# Replacements in an antibody Fv designed against TusB

The target is TusB, a subunit of a sulfurtransferase complex from Gammaproteobacteria.

Target sequence: MTDANLYLIQASFDSTTTSLAQLNAMYAPQDSVVLMGDAVLHQHHPLCAQLDKIYVLENDAEILNGHLAKNVHPIDYAAFATLCLAHQRCISLK

Starting antibody Fv: VH: QITLKESGPTLVKPTQTLTLTCTVSGFSLTDHAVHWIRQPPGKALEWLGVIYSIGSTSYNAAFMSRLTITKDNSKNQVVLTMNNMDPVDTATYYCARFNYVNPEESYWGQGTLVTVSS VL: DIQMTQSPSSLSASVGDRVTITCKASQDVKKWVAWYQQKPGKAPKLLIYDASTRKTGVPDRFSGSGYGTDFTFTISSLQPEDIATYFCQQDYDSVLTFGQGTKLEIK

Folding the sequences together gives this model.
Amino acid sequence: MTDANLYLIQASFDSTTTSLAQLNAMYAPQDSVVLMGDAVLHQHHPLCAQLDKIYVLENDAEILNGHLAKNVHPIDYAAFATLCLAHQRCISLK
Amino acid sequence: QITLKESGPTLVKPTQTLTLTCTVSGFSLTDHAVHWIRQPPGKALEWLGVIYSIGSTSYNAAFMSRLTITKDNSKNQVVLTMNNMDPVDTATYYCARFNYVNPEESYWGQGTLVTVSS
Amino acid sequence: DIQMTQSPSSLSASVGDRVTITCKASQDVKKWVAWYQQKPGKAPKLLIYDASTRKTGVPDRFSGSGYGTDFTFTISSLQPEDIATYFCQQDYDSVLTFGQGTKLEIK
Repeated sequence: MTDANLYLIQASFDSTTTSLAQLNAMYAPQDSVVLMGDAVLHQHHPLCAQLDKIYVLENDAEILNGHLAKNVHPIDYAAFATLCLAHQRCISLK
Repeated sequence: QITLKESGPTLVKPTQTLTLTCTVSGFSLTDHAVHWIRQPPGKALEWLGVIYSIGSTSYNAAFMSRLTITKDNSKNQVVLTMNNMDPVDTATYYCARFNYVNPEESYWGQGTLVTVSS
Repeated sequence: DIQMTQSPSSLSASVGDRVTITCKASQDVKKWVAWYQQKPGKAPKLLIYDASTRKTGVPDRFSGSGYGTDFTFTISSLQPEDIATYFCQQDYDSVLTFGQGTKLEIK
């Protein structure tokens, strides 16, 4: 377990830009980011593009119809469980 | 104990369809994606594709016109089908389970050599 | 697809030698590079992931470094059991790609 945060970006499509601005203000280099739901449609936003890696659940990746940004990686539920257990805090930005 | 084991024909004639089965044990296909990777003799590994836990697939563009990956969760089987085999498709075929968040949780099958020859 | 270009393609060294293998990515892959050992007739075995993290149980003579496009794998003191092919892999992109490998022989 690290002293890093896991950020879940669960905002609607229209409010995701605000959530990404919040993420940018809080984000530290060892933190992890998951885009969820319609937020995945913002994968090319500059604040997303500058991150080392972004995770998306397999279900949510289907929204992207195979058009994943290079730093966006689909994960199964076992990998998501691993991610949650590896972080001190899980923060949802809705 | 987590295992993956590839099975199927070791010899296929040009133009025929290859079908390989990956039988998994120690985990559920409803929780884990399974990948297919091949290695031509003396050459680099080539990623072929993945079937995700939810059943959707993603394929390497170089193979997608003739490649299909399916599974039966209740039988613990993942099936690779590759049409129109050619001698250049001679390779050892592996199935594998990866965890991209924790790479130490990666498991490979032993591989099966498929020779494509007249 | 992201190309992983590995050098050298083959290498012959003596027991105790320091061995260095390099891998260059065709674009920025951050730290997301793994190194594998593969012995004849066997599946690949993970040694290093996230550029520099040694897998549990891997001897500390194996190490990795790099970020971005240039990556290095080192065996600090070659042992007889290290005869194998070594290759890099990126998993920054979900379309996985692998280096062509370096065949290591003991002379």

Every structure and every effect on binding described here comes from a structure prediction model and its scoring of the interface, and none is measured. Binder residues carry the label HC for the heavy chain or LC for the light chain, and residues with neither belong to the target. Numbering is sequential along each chain and follows no antibody scheme.

The site spans strand residues Y55, H73 and P74, helical patches around E58 and L83, and loops bearing the charged D52, K53, K70 and D76. At the start, CDR-H2 gathers around E58, CDR-H3 lies against Y55, H73 and the helix carrying L83, and the light chain meets D52, K53, K70 and N71. Each round modifies the best design so far and is compared with it.

## Round 1: HC S56->R and HC V101->Y

HC S56 in CDR-H2, which only grazes E62, becomes arginine. HC V101 in CDR-H3, nestled against Y55, A79, T82 and L83, becomes tyrosine. The pair is far inferior by the score and is dropped.

The prediction gives no reliable pose from which to read new contacts. Tyrosine may be too large for the valine's space, but either replacement could be responsible.

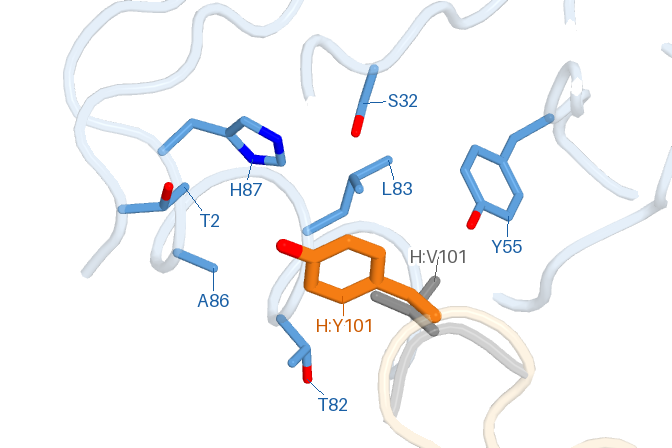
HC V101->Y near target Y55, T82 and L83, with the old side chain gray, the new one orange and target residues blue. Only one of the repeated predictions is pictured each time, with dashes for its possible hydrogen bonds; the discussion ignores those that don't recur across predictions.

## Round 2: HC S58->Y

Tyrosine replaces HC S58, a CDR-H2 residue with no lasting target contact. By the score this variant is superior, and it becomes the best design so far.

The ring reaches L68, and covering that hydrophobic loop residue probably explains the gain. It comes despite the loss of HC H32 packing against A78 and of hydrogen bonds from HC N99 to T82 and LC Y67 to D52, while LC W32 gains one to D52.

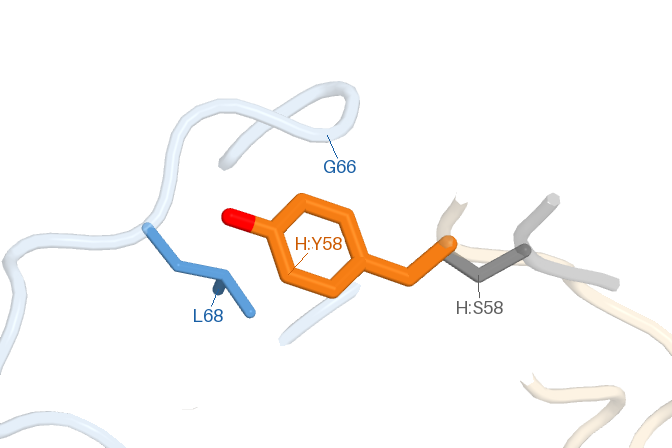
HC S58->Y beside target G66 and L68.

## Round 3: LC K30->R

LC K30 in CDR-L1 rests against D52, and arginine preserves its positive charge. The score is essentially unchanged, so lysine stays.

Arginine forms a salt bridge with D52 and hydrogen bonds to the backbone of A49 and L51. Nearby bonds rearrange, and the LC D91 backbone loses its bond to K53. The new polar contacts may merely repay the cost of displacing water and other partners.

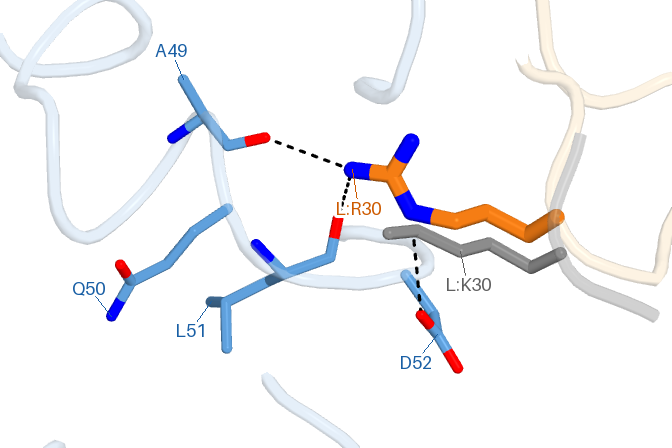
LC K30->R with target A49, L51 and D52.

## Round 4: HC H32->R

HC H32 in CDR-H1, now only brushing D76 and A78, becomes arginine. The variant is level with the best design so far and is not kept.

Arginine touches the same two residues just as lightly. A positive charge near an aspartate does not guarantee a salt bridge.

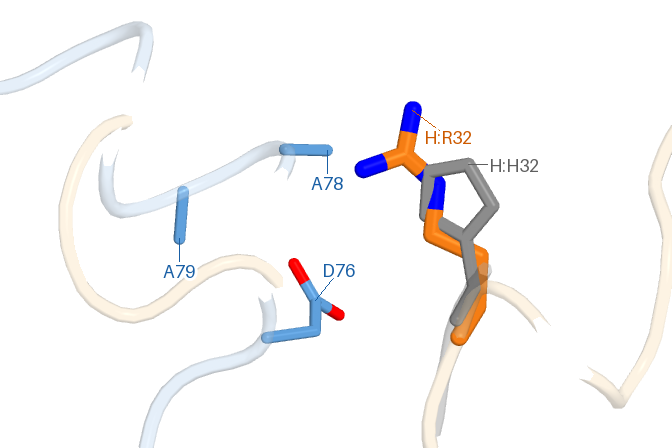
HC H32->R near target D76, A78 and A79.

## Round 5: HC H32->K and LC W32->F

Lysine replaces HC H32 at the fringe of D76 and A78. Phenylalanine replaces LC W32 in CDR-L1, which lies against D52 and K53 and hydrogen bonds to D52. Together they are superior by the score, and both are carried forward.

HC K32 makes only glancing contact, while LC F32 keeps the packing without the hydrogen bond. HC V101 loses contact with T82, and the LC D91 backbone loses its bond to K53. These contacts do not explain the gain, and neither replacement can be credited alone.

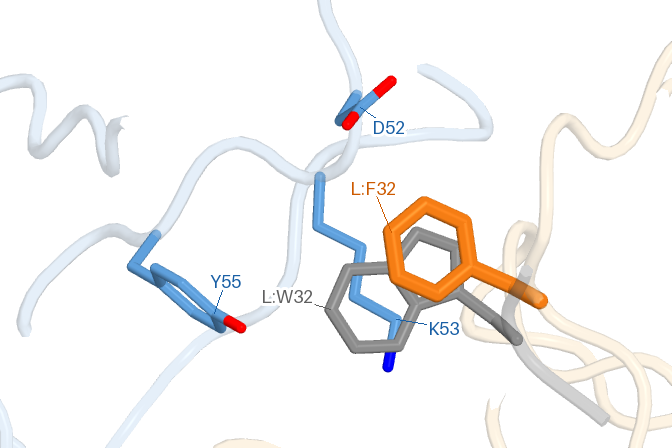
LC W32->F with target D52, K53 and Y55.

## Round 6: LC Y92->F

LC Y92 in CDR-L3 sits against D52 and N71, hydrogen bonds to the backbone of L51, and bonds to H73 through its own backbone. Phenylalanine removes just the hydroxyl. The score hardly moves, and tyrosine is retained.

Only the bond to L51 disappears, which suggests that the hydroxyl contributes little.

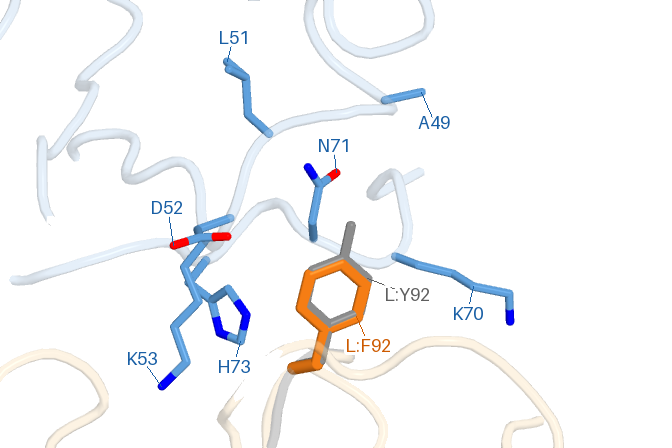
LC Y92->F among target L51, D52, N71 and H73.

## Round 7: HC K32->Y

Tyrosine takes the place of HC K32, which skims D76 and A78. This design is inferior by the score, so lysine remains.

The ring settles against A78, and the HC A33 backbone gains a bond to D76. Across the interface, LC Y92 loses L51 and D52, and LC S94 loses its backbone bond to K70. The ring may shift how the whole Fv sits, though the mixed gains and losses identify no clear cause.

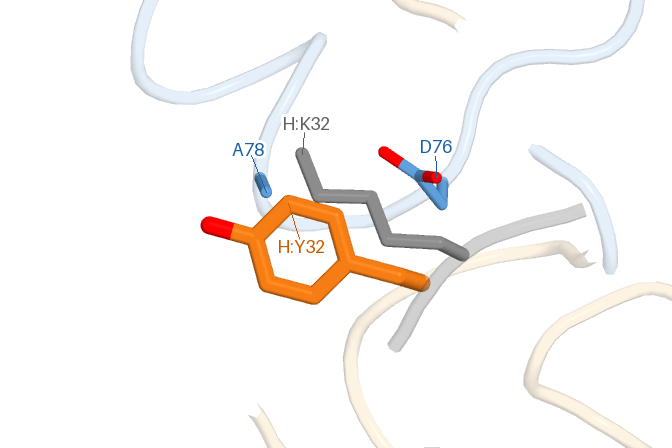
HC K32->Y beside target D76 and A78.

## Round 8: LC Y92->P

Proline replaces LC Y92, the residue contacting L51, D52, N71 and H73. By the score the result is far inferior, and it is discarded.

No dependable pose emerges. Proline removes the aromatic ring and restricts the backbone, so it plausibly disturbs the shape with which CDR-L3 meets H73.

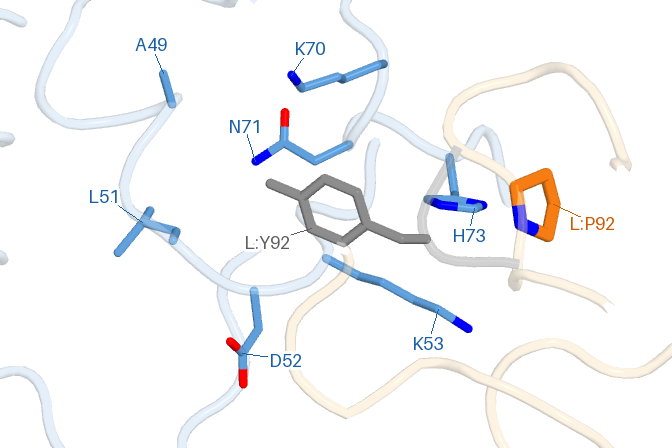
LC Y92->P laid onto the earlier design's pose, with target L51, D52, N71 and H73.

## Round 9: LC D91->W and LC S94->Q

In CDR-L3, LC D91 has a salt bridge to K53 and a backbone hydrogen bond to H73, and it becomes tryptophan. LC S94, which touches H73 and bonds backbone to backbone with K70, becomes glutamine. The combination is inferior by the score and is set aside.

LC W91 bonds to K53 and H73 through its backbone but cannot form the salt bridge. LC Q94 contacts L68 and K70 and bonds to the backbone of A69, K70 and V72, while LC Y92 loses L51 and D52. Added bulk may strain the loop, although the two effects cannot be separated.

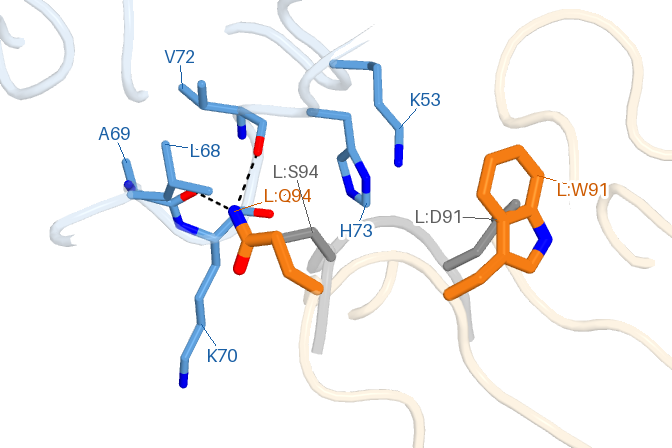
LC D91->W and LC S94->Q with target K53, L68, K70, V72 and H73.

## Round 10: HC S53->R

HC S53 in CDR-H2 holds E58 with both side-chain and backbone hydrogen bonds. Replacing it with arginine gives a design that is far inferior by the score, and serine stays.

Arginine keeps the backbone bond, forms a salt bridge with E58 and bonds to N59 and Y77, but neighbouring HC I54 loses its backbone bond to E58. A likely reading is that the small serine lets the loop cradle the carboxylate, an arrangement that a long side chain upsets despite its complementary charge.

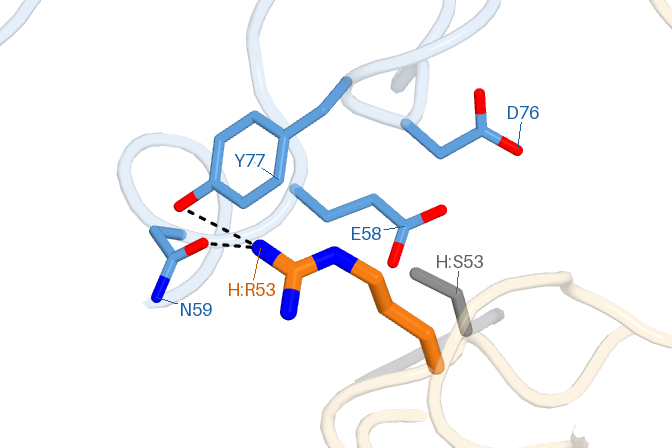
HC S53->R with target E58, N59 and Y77.

## Round 11: HC Y58->Q and LC D91->Y

HC Y58, lying over G66 and L68, becomes glutamine, while LC D91, the partner of K53 and H73, becomes tyrosine. The score places this pair far below the best design so far, and neither is kept.

HC Q58 scarcely reaches L68. LC Y91 makes backbone bonds to K53 and H73 without a salt bridge, and LC Y92 and LC S94 lose contacts with L51, D52 and K70. Lost hydrophobic cover and crowding in CDR-L3 may both contribute.

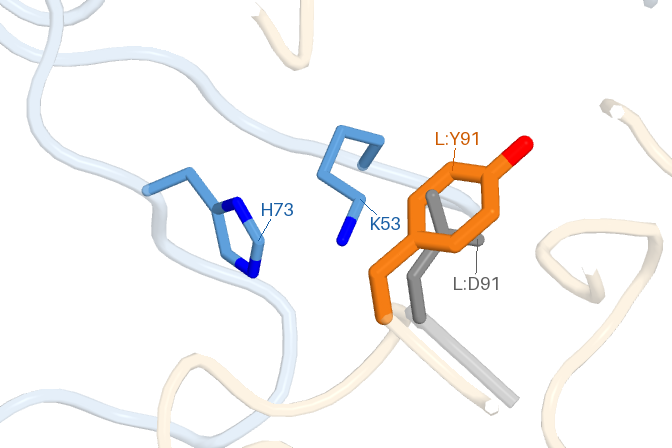
LC D91->Y beside target K53 and H73.

## Round 12: LC D91->Q

Here LC D91 alone changes, putting neutral glutamine where aspartate engages K53 and H73. The two designs are comparable by the score, and aspartate is retained.

Glutamine hardly contacts either partner. LC Y92 and LC S94 lose the same contacts as in round 11, while HC V101 gains I75, LC Q27 gains K70 and LC S94 bonds to the backbone of V72. The salt bridge therefore seems dispensable, and these losses alone are unlikely to explain rounds 7, 9 and 11.

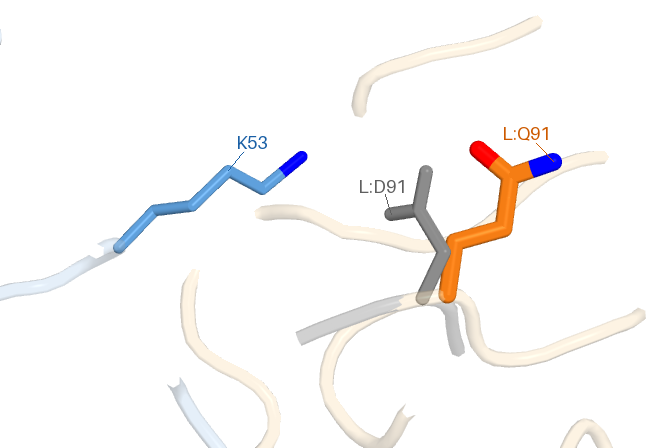
LC D91->Q next to target K53.

## Round 13: HC Y58->S and LC F32->Y

HC Y58, covering G66 and L68, returns to serine, and LC F32, against D52 and K53, becomes tyrosine. This variant proves inferior by the score and is dropped.

LC Y32 keeps the packing and adds a hydrogen bond to D52, whereas HC S58 only grazes its loop. Given round 2, uncovering that loop is the likelier cause, though LC Y32 is not tested alone.

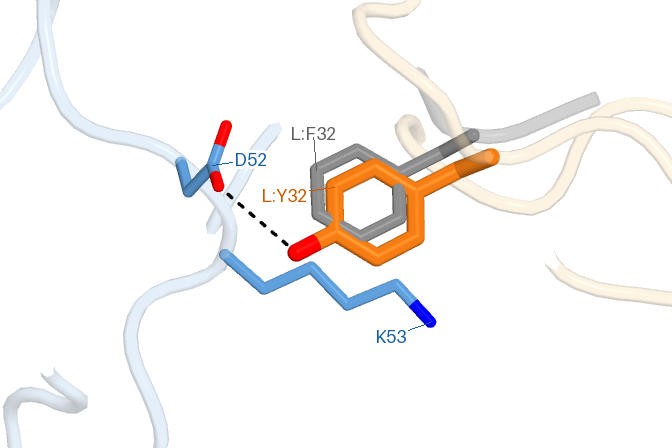
LC F32->Y with target D52 and K53.

## Round 14: LC Y92->L and LC D93->G

Leucine replaces LC Y92, which meets L51, D52, N71 and H73, and glycine replaces its CDR-L3 neighbour LC D93, which leans on K70. The outcome is inferior by the score, so both original residues stay.

LC L92 contacts D52 and K53 and keeps the bond to H73, but loses L51 and N71. LC G93 makes little contact, and LC K30 gains a salt bridge to D52. The missing ring, a more flexible loop, or both could account for the decline.

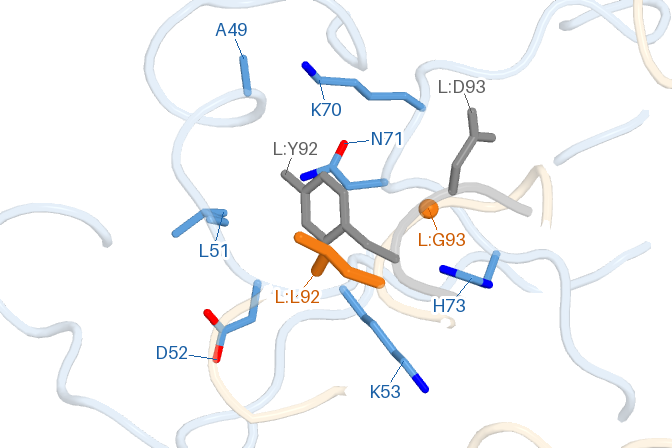
LC Y92->L and LC D93->G with target D52, K53, K70, N71 and H73.

## Round 15: LC Y92->K

LC Y92 now changes alone, with lysine replacing the ring that rests on D52 and N71. Lysine is inferior by the score and is not adopted.

Only the backbone bond to H73 survives at this position. Elsewhere, HC I54 loses its bond to E58, while HC V101 and LC K30 gain contacts. Since phenylalanine is tolerated, the position appears to favor aromatic packing over a positive charge near D52.

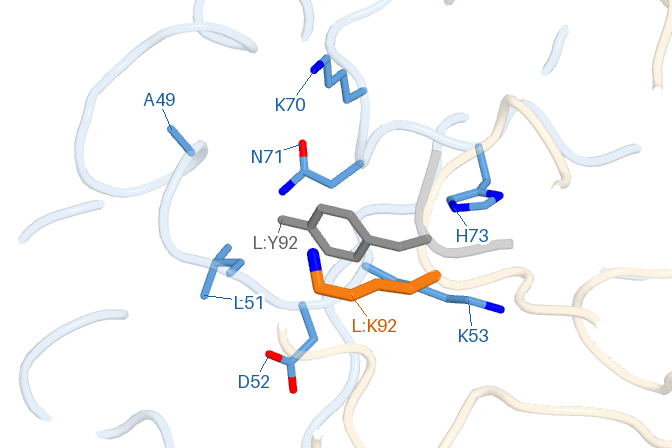
LC Y92->K among target L51, D52, N71 and H73.

## Round 16: HC Y100->P

HC Y100 in CDR-H3 lies against H73 and is replaced by proline. The replacement is superior by the score, and this variant becomes the best design so far.

Proline keeps the H73 contact, and its backbone now hydrogen bonds to K53 and Y55. Having no amide hydrogen, it must accept these bonds through its carbonyl. Its rigid ring probably holds the loop in a shape that presents that oxygen to the target.

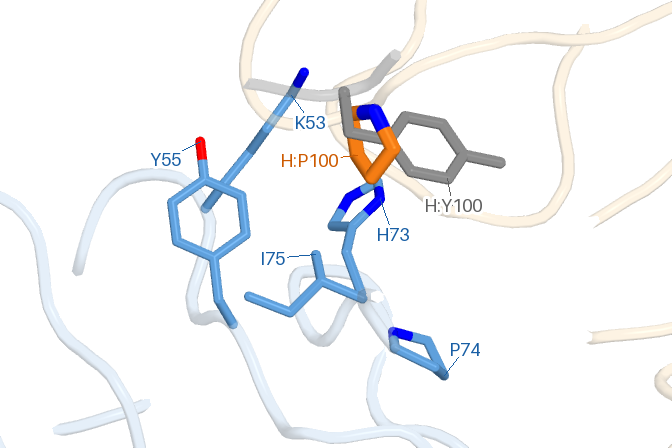
HC Y100->P with target K53, Y55 and H73.

## Round 17: LC D93->I

Isoleucine replaces LC D93, which rests against K70. By the score the new design is inferior, and aspartate stays.

Isoleucine also touches K70, so the contacts do not explain the difference. An acidic side chain may suit the lysine's surroundings better than a branched hydrophobic one.

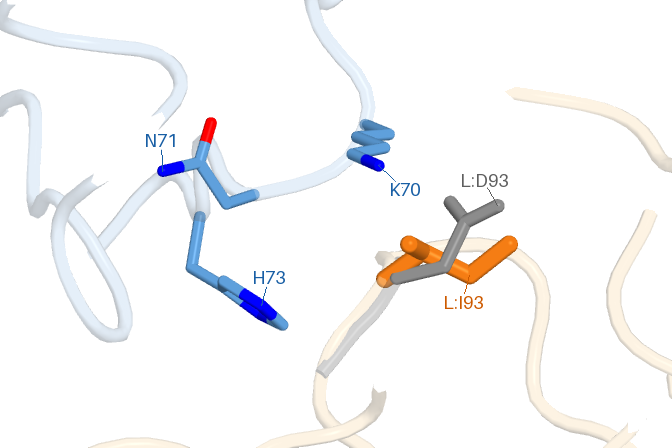
LC D93->I near target K70, N71 and H73.

## Round 18: HC Y58->V

HC Y58, spread over G66 and L68, becomes the smaller valine. The score is about the same, and tyrosine is kept.

Valine contacts G66 without the packing against L68. Together with the serine result, this suggests that nonpolar contact with this loop matters more than an aromatic ring.

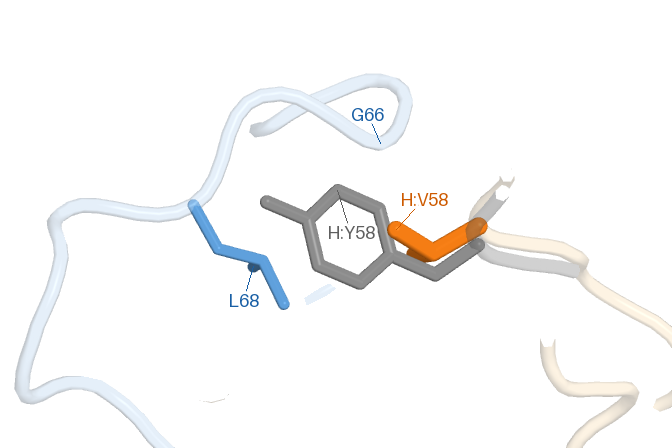
HC Y58->V beside target G66 and L68.

## The final design

The best design overall comes from round 16 and carries HC H32->K, HC S58->Y, HC Y100->P and LC W32->F. It is far superior to the start by the score, and its interface is predicted with confidence.

Final sequence: VH: QITLKESGPTLVKPTQTLTLTCTVSGFSLTDKAVHWIRQPPGKALEWLGVIYSIGSTYYNAAFMSRLTITKDNSKNQVVLTMNNMDPVDTATYYCARFNPVNPEESYWGQGTLVTVSS VL: DIQMTQSPSSLSASVGDRVTITCKASQDVKKFVAWYQQKPGKAPKLLIYDASTRKTGVPDRFSGSGYGTDFTFTISSLQPEDIATYFCQQDYDSVLTFGQGTKLEIK

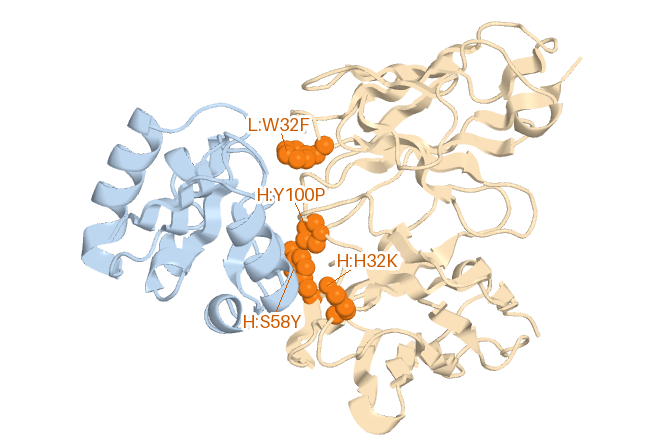
The whole final complex, with the target pale blue, the binder pale orange and the side chains that differ from the start as orange spheres.

## What this target wants from a binder

In CDR-H2, the predictions favor a small hydrogen-bonding serine at HC 53, flanked by HC Y52 and HC I54 around E58. They also favor nonpolar contact from HC 58 to the loop bearing G66 and L68, where tyrosine and valine do about equally well. In CDR-H3, HC P100 offers its backbone to K53 and Y55, and compact HC V101 fits against Y55 and L83.

On the light chain, the predictions favor an aromatic ring at LC 92 against D52 and N71, and aspartate over isoleucine at LC 93 beside K70. The CDR-L3 backbone bonds to K70 and H73, and LC 91 accepts glutamine as well as aspartate. LC F32 and HC K32 are supported only as a pair, with the lysine forming a salt bridge to D76 in the final model.

The predictions disfavor arginine at HC 53, tyrosine at HC 32, and proline or lysine at LC 92. Large aromatics at HC 101 and LC 91 are suspect, though they appear only in double replacements. Across this site, extra salt bridges and hydrogen bonds do not reliably improve predicted binding, and side chains that suit the shape of each loop seem to matter more.